A nanobody against a DUF3168 protein, change by change

The starting design is a 119-residue nanobody that sits across strands and loops of its target, a DUF3168 domain-containing protein from Actinomycetes. All the structures and outcomes here are computed, and none has been measured.

Target sequence: MSTQIQDAVAALKAALEAVGQLDGRVYENPAATVTGVGAVIAPPTVEWGSYGHDAGPTEAAFVVHLVVPFDEYATTRLYELVEPMREAIEGDPLFSVTSASPGLLQQGGTQLPTYALTVDVGL

Starting nanobody: QLQLVESGGGLVQAGGSLRLSCTASGRAKEMGWFRQGPGKEREFVALIKESSGYTYYADSVKGRFTISRDNAKNTLYLQMNSLKSEDTAVYYCAASLSPALLRGRADYWGKGTRVTVSS

Modelled complex:
């Protein structure tokens, strides 16, 4: 049930798994431990627009965290990978990457450097 | 409220070219073209994304049609080259406030402009 959001997550995950530098480290669970360079797909903001109330939601906005190790190369990796990530995601024309914002992602007792990519999709 | 006004349709011989225009009164997340041939359902032709300029085409028109936008004139174009009889249809401009055009969902539709390709 609620297959529109689940289908969008699956498509987004598949697109990210094609980014070789992530080496398959793509997680849907924010509590997952990321070792190395990876991506975490946060649950989306969901909207019901003009055509959607009887047919389900019309739009979702995901945040995808590009996550890198906290070391002297962190900024370089983030700058190098944000565009390949955008290209991979937008390879599915249903997705649009609207921004990337720097941040820190808390994982257990550590904080990891990130770019948070905002990803819109029509449902 | 967004208004879409198409123009540029007409009669053209197979192998010929035609450019459609769509003047928009406002902005949308996606704009694009659909068409409806005789006895057929409306089908997707091409889209352009407002934020990135990214374009996407139906397989049947890829390589022959080019979608573009002139931001100064707020006008969407569809350049149609190497036209075939199968391209005969009413062409509709469409605009969506969500990224849903590939799902056939648009918030605004034009009235359409007819393209007839003769041999």

Residues are numbered sequentially along each chain, without an antibody numbering scheme. From the nanobody's CDR1, Lys29 forms salt bridges with the target's Glu59 and Asp120. Around CDR2, Lys49, Tyr54 and Tyr56 gather at the target's Pro93. CDR3 lies across the target's Tyr51, Leu94 and the end of its chain, from Asp120 to Leu123. Each variant is built on the running best and compared with it.

The first variant has leucine in place of Tyr54, and it is about level by the score. The tyrosine rests against the target's Pro93, while the leucine only grazes Glu90, which suggests that the ring contributes little in this pose. The starting design remains the running best.

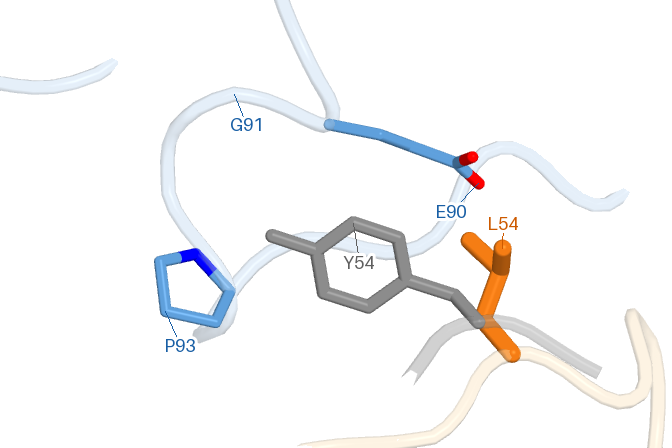
Leucine (orange) in place of Tyr54 (gray), with the target's Glu90, Gly91 and Pro93 in blue. These views use one predicted model apiece and draw its polar contacts as dashes; the discussion ignores those that don't recur across predictions.

Leucine in place of Ala100, in CDR3, is disfavored by the calculation. The alanine just brushes the target's Tyr51 and Gly122. There may be too little room for a larger side chain, but the variant has no reliable pose in which to check.

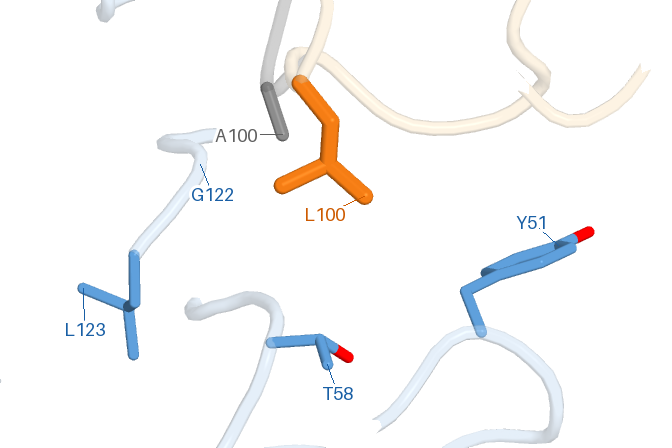
Leucine in place of Ala100, near the target's Tyr51, Gly122 and Leu123.

With lysine in place of Arg103, also in CDR3, the design is far inferior by the score. The arginine lies against the target's Leu94, Gly122 and Leu123 and hydrogen bonds to the Gly122 backbone. The lysine variant cannot be placed with confidence, so positive charge alone seems insufficient here.

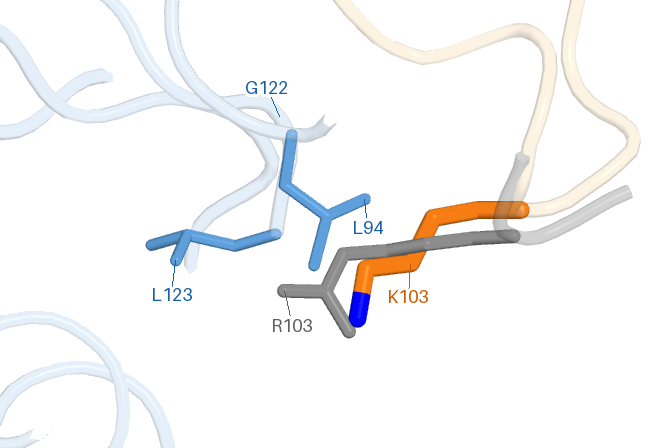
Lysine in place of Arg103, beside the target's Leu94, Gly122 and Leu123.

Next door, tyrosine in place of Leu102 is favored by the calculation and joins the running best. Both side chains cover the target's Pro93 and Leu94, but a broad ring may fit that nonpolar patch better. Contacts also appear elsewhere: the nanobody's Tyr54 hydrogen bonds to the target's Arg86 and leans on Glu90, while its Tyr56 bonds to the Glu90 backbone.

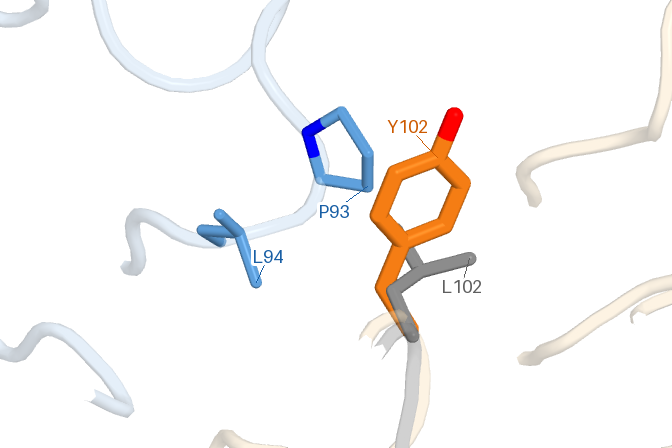
Tyrosine in place of Leu102, with the target's Pro93 and Leu94.

Isoleucine in place of Lys49, in CDR2, is strongly disfavored by the calculation. The lysine donates hydrogen bonds to the target's Ser96 and to the backbone of Pro93 and Phe95. A hydrocarbon side chain can make none of these, which may be why no dependable pose emerges.

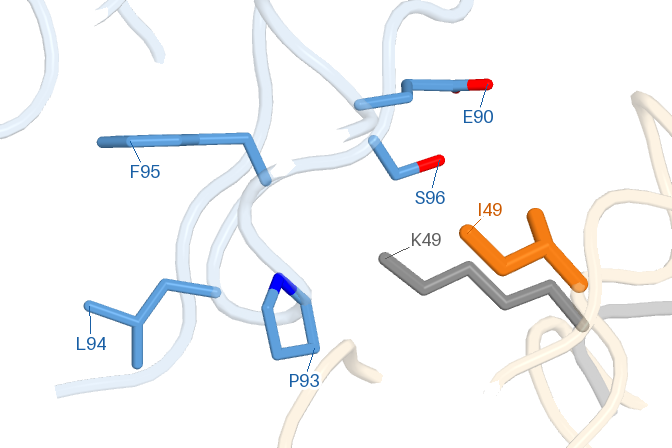
Isoleucine in place of Lys49, near the target's Pro93, Phe95 and Ser96.

The next variant pairs glutamine in place of Tyr102 with lysine in place of Arg105, and it is far inferior by the score. In the running best, the tyrosine covers the target's Pro93 and Leu94, and the arginine bonds to the backbone of Leu123. The new pose is too uncertain to interpret, and either change could be responsible.

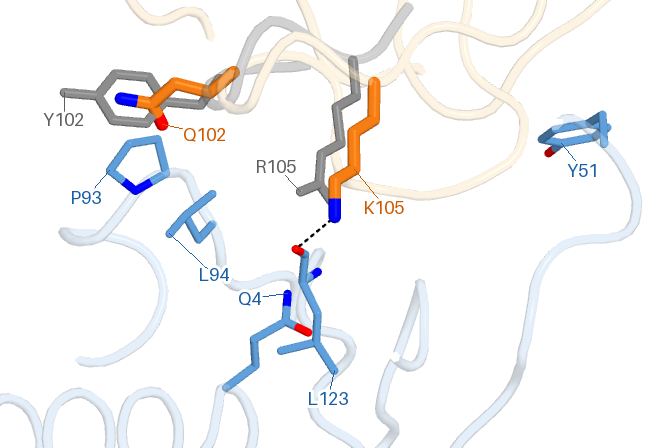
Glutamine in place of Tyr102 and lysine in place of Arg105, with the target's Tyr51, Pro93, Leu94 and Leu123.

Valine in place of Pro99, in CDR3, is superior by the score and is carried forward. The proline touches the target's Glu59, Val121 and Gly122, with a main-chain hydrogen bond to Gly122. The valine nestles against Leu94, Asp120, Val121 and Gly122, and its backbone bonds to Glu59 instead. Proline has no backbone NH, so supplying that donor beside an acidic residue is a plausible source of the gain.

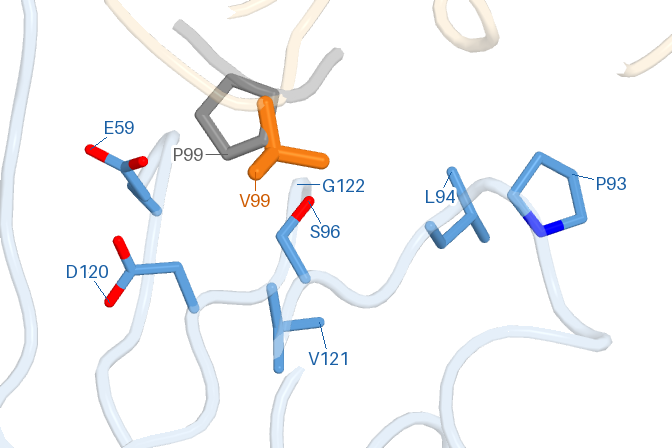
Valine in place of Pro99, among the target's Glu59, Leu94, Asp120, Val121 and Gly122.

On this new background, lysine in place of Arg103 is disfavored by the calculation. The lysine still touches the target's Leu94 and Leu123, but it lacks the arginine's hydrogen bonds to the backbone of Gly122 and Leu123. The nanobody's Val99 also loses its bond to Glu59. Arginine's wide guanidinium group probably spans backbone oxygens that a single amine cannot.

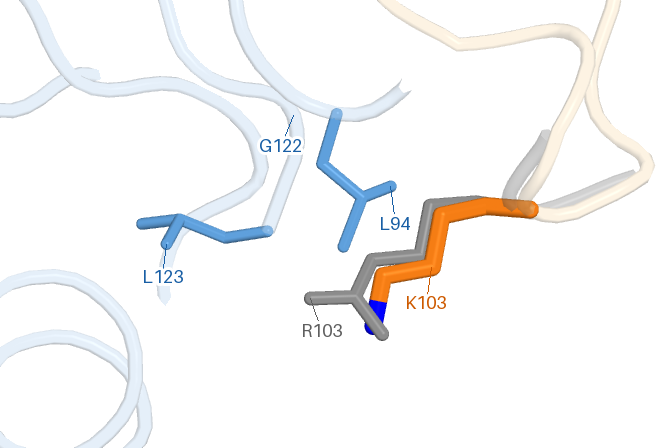
Lysine in place of Arg103, shown with the target's Leu94, Gly122 and Leu123.

Combining phenylalanine in place of Ser52 with histidine in place of Tyr56 gives a variant that is far inferior by the score. In CDR2, the serine's hydrogen bond to the target's Glu90 gives way to a phenylalanine contact with Arg86. The histidine keeps the tyrosine's bond to the Glu90 backbone and touches Gly91, Asp92 and Pro93. Elsewhere, the nanobody's Lys49 loses its bonds to Pro93 and Ser96, and its Val99 loses the bond to Glu59. That wider disturbance may explain the drop, though it cannot be assigned to either change.

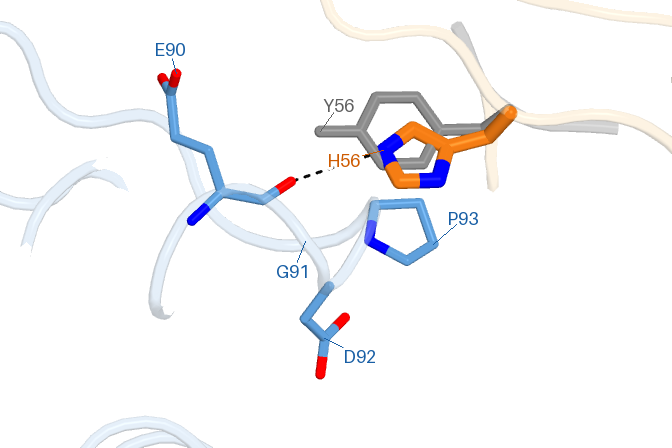
Histidine in place of Tyr56, along the target's Glu90, Gly91, Asp92 and Pro93.

Arginine in place of Tyr54, together with asparagine in place of Val99, is favored by the calculation, and both enter the running best. Where the tyrosine leans on the target's Arg86 and Glu90, the arginine forms salt bridges with Glu87 and Glu90 on the same helix, despite the like charge of Arg86 nearby. The asparagine keeps the backbone bond to the target's Glu59 and trades valine's packing for hydrogen bonds to Glu59 and Ser96. The nanobody's Ala100 now meets Gly122 and its Arg105 bonds to the Leu123 backbone, while its Ser52 lets go of Glu90. Both new side chains seem suited to their polar surroundings, but this variant cannot divide the credit.

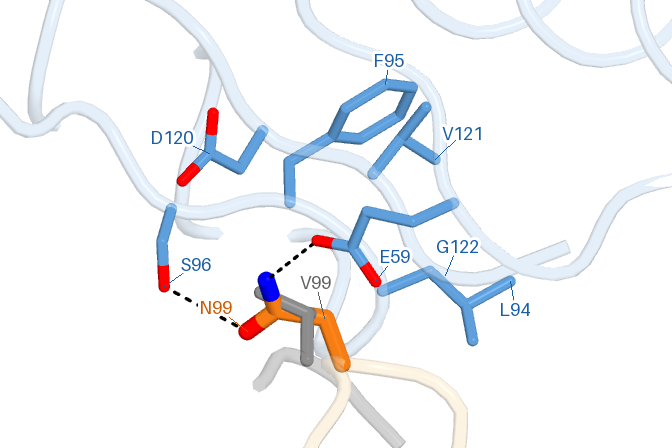
Asparagine in place of Val99, with the target's Glu59, Leu94, Ser96 and Asp120.

With tryptophan in place of Tyr56, the design is inferior by the score. The larger ring still rests on the target's Pro93, but the tyrosine's hydrogen bond to the Glu90 backbone is gone. The nanobody's Arg54 bonds to that backbone instead and loses its salt bridges, and its Lys49 loses the bond to Ser96. The extra bulk may unsettle these neighbors.

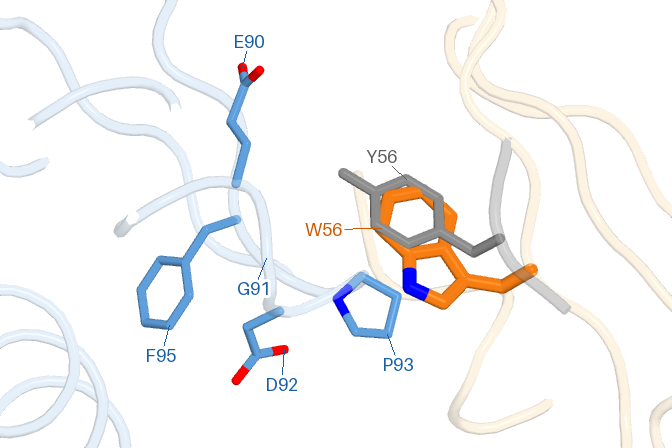
Tryptophan in place of Tyr56, near the target's Glu90, Pro93 and Phe95.

The calculation disfavors serine in place of Arg105. From CDR3, the arginine lies against the target's Tyr51 and bonds to the Leu123 backbone, whereas serine makes no lasting contact and is probably too short. The nanobody's Ser98 also loses its bond to Tyr51, and its Arg103 no longer packs against Leu123.

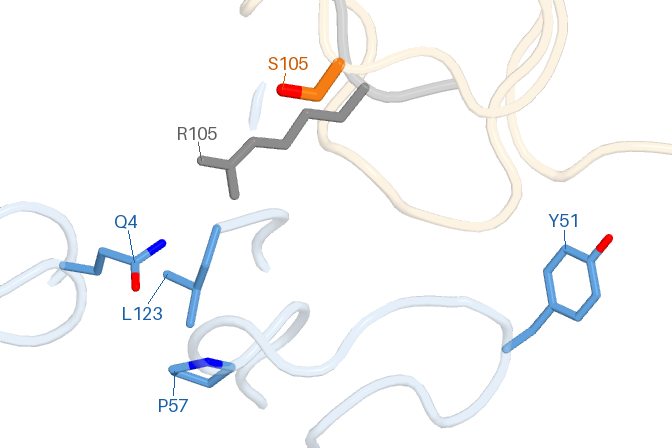
Serine in place of Arg105, with the target's Tyr51 and Leu123.

A variant with glycine in place of Ser98 and valine in place of Asn99 is inferior by the score. The serine's hydrogen bond to the target's Tyr51 disappears, and the glycine only skims Glu59. The valine keeps the backbone bond to Glu59 but replaces the asparagine's side-chain bonds with packing against Glu59, Asp120 and Val121. The nanobody's Lys29 loses its salt bridges too, and its Arg54 swaps the Glu87 salt bridge for a backbone bond. A looser loop could be to blame, but the effects of the two changes are entangled.

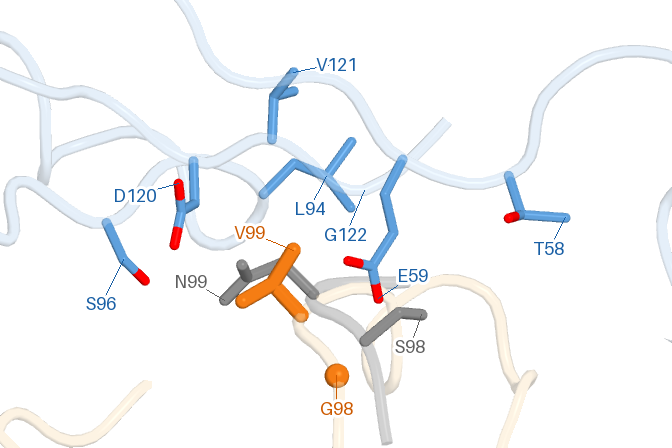
Glycine in place of Ser98 and valine in place of Asn99, near the target's Glu59, Ser96, Asp120 and Val121.

In CDR1, aspartate in place of Lys29 is disfavored by the calculation. The lysine pairs with the target's Glu59 and Asp120, while the aspartate finds no stable partner, as expected of an acid facing other acids. The nanobody also loses the Ser98 bond to Tyr51, the Asn99 backbone bond to Glu59 and the Arg54 salt bridge to Glu90.

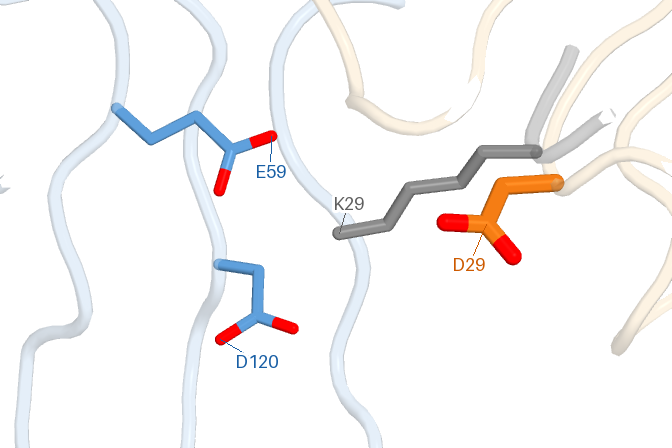
Aspartate in place of Lys29, with the target's Glu59 and Asp120.

Putting tyrosine in place of Arg54 makes the design inferior by the score. The tyrosine hydrogen bonds to the target's Arg86 and rests against Arg86 and Glu90, but it cannot form the salt bridges with Glu87 and Glu90. The nanobody's Asn99 also loses its backbone bond to Glu59. This single change shows that arginine helps in its own right on this background, probably through its charge.

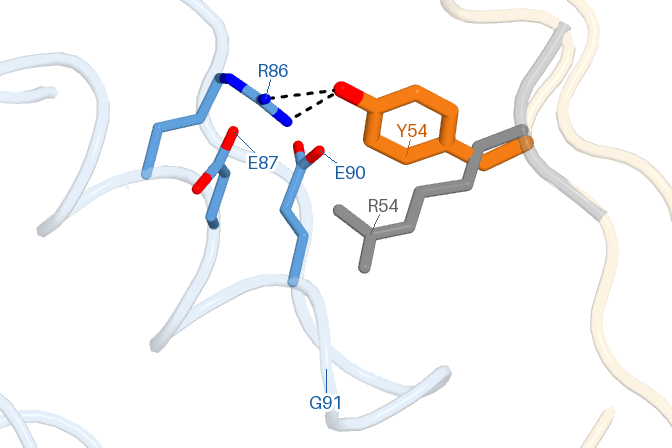
Tyrosine in place of Arg54, beside the target's Arg86, Glu87 and Glu90.

Serine in place of Lys29 plus asparagine in place of Tyr56 is heavily disfavored by the calculation. The old residues supply salt bridges to the target's Glu59 and Asp120, a bond to the Glu90 backbone and a ring against Pro93. Shorter side chains may weaken both patches at once, although there is no trustworthy pose to confirm it.

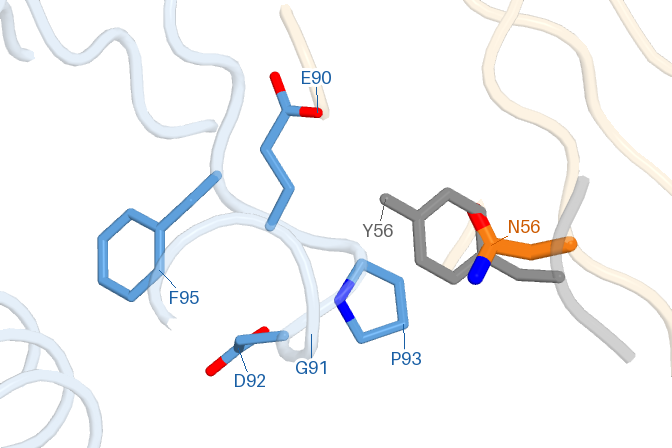
Asparagine in place of Tyr56, near the target's Glu90, Asp92 and Pro93.

Isoleucine in place of Tyr102 is inferior by the score. Both residues touch the target's Pro93 and Leu94, so their own contacts do not explain the difference. The nanobody's Lys49 gains contact with Pro93 but loses its bond to the Phe95 backbone, hinting at a shift in fit.

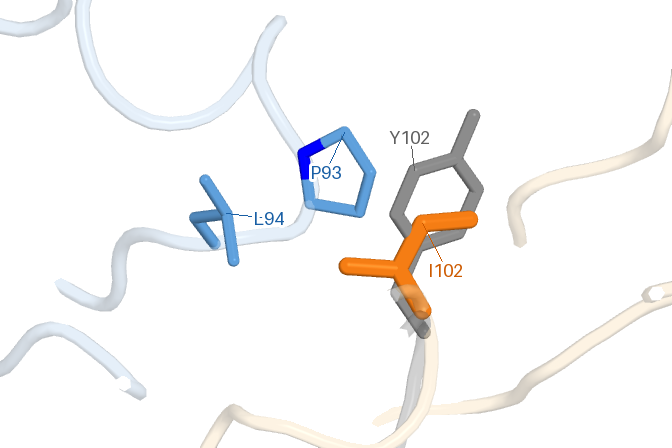
Isoleucine in place of Tyr102, with the target's Pro93 and Leu94.

With histidine in place of Arg54 and arginine in place of Ser98, the design is disfavored by the calculation. Histidine, shorter and mostly neutral, touches and hydrogen bonds to the target's Glu90 without the old salt bridges. The new arginine lies against Tyr51 and Glu59 but lacks the serine's bond to Tyr51. The nanobody's Lys29 and Asn99 both lose their bonds to Glu59, and Asn99 turns to the backbone of Asp120 and Gly122. Either change could account for the result.

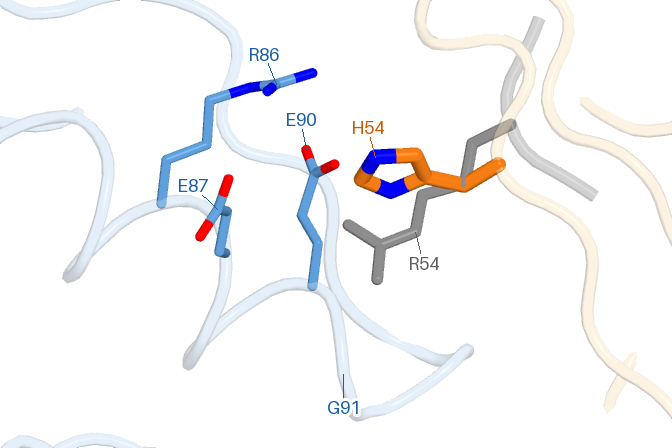
Histidine in place of Arg54, beside the target's Arg86, Glu87 and Glu90.

The best design overall has arginine in place of Tyr54, asparagine in place of Pro99 and tyrosine in place of Leu102. It is far superior to the starting design by the score, and its interface is predicted with moderate confidence.

Final nanobody: QLQLVESGGGLVQAGGSLRLSCTASGRAKEMGWFRQGPGKEREFVALIKESSGRTYYADSVKGRFTISRDNAKNTLYLQMNSLKSEDTAVYYCAASLSNALYRGRADYWGKGTRVTVSS

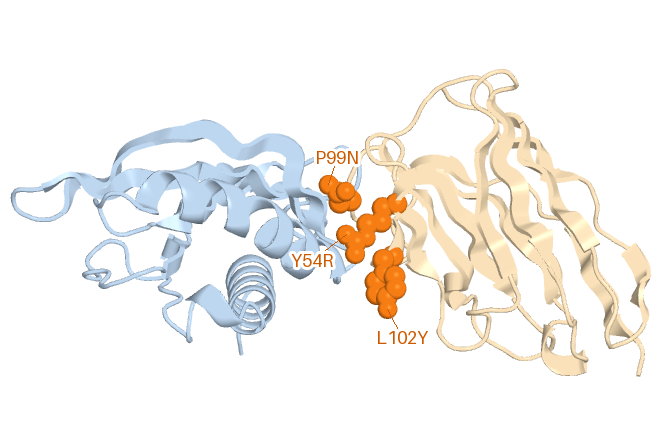
The whole final complex, with the target in pale blue, the nanobody in pale orange and its Arg54, Asn99 and Tyr102 side chains as orange spheres.

For this target, the predictions favor positive side chains opposite the acidic patches: the binder's Lys29 at Glu59 and Asp120, and its Arg54 at Glu87 and Glu90. They also favor long hydrogen bond donors that reach exposed target backbone, with the binder's Lys49 at Pro93 and Phe95, and its Arg103 and Arg105 at the end of the target chain. Around the target's Pro93 and Leu94, they prefer tyrosines at binder positions 56 and 102. Binder position 99 seems to want a backbone NH for Glu59, while the separate value of its asparagine side chain, like that of the neighboring Ser98, remains untested.

The predictions count against an acid at binder position 29, isoleucine at 49 or 102, the added bulk of tryptophan at 56 or leucine at 100, and a short serine at 105. Even lysine in place of Arg103 is disfavored, which suggests that a binder needs to match this surface in hydrogen bond geometry as well as in charge.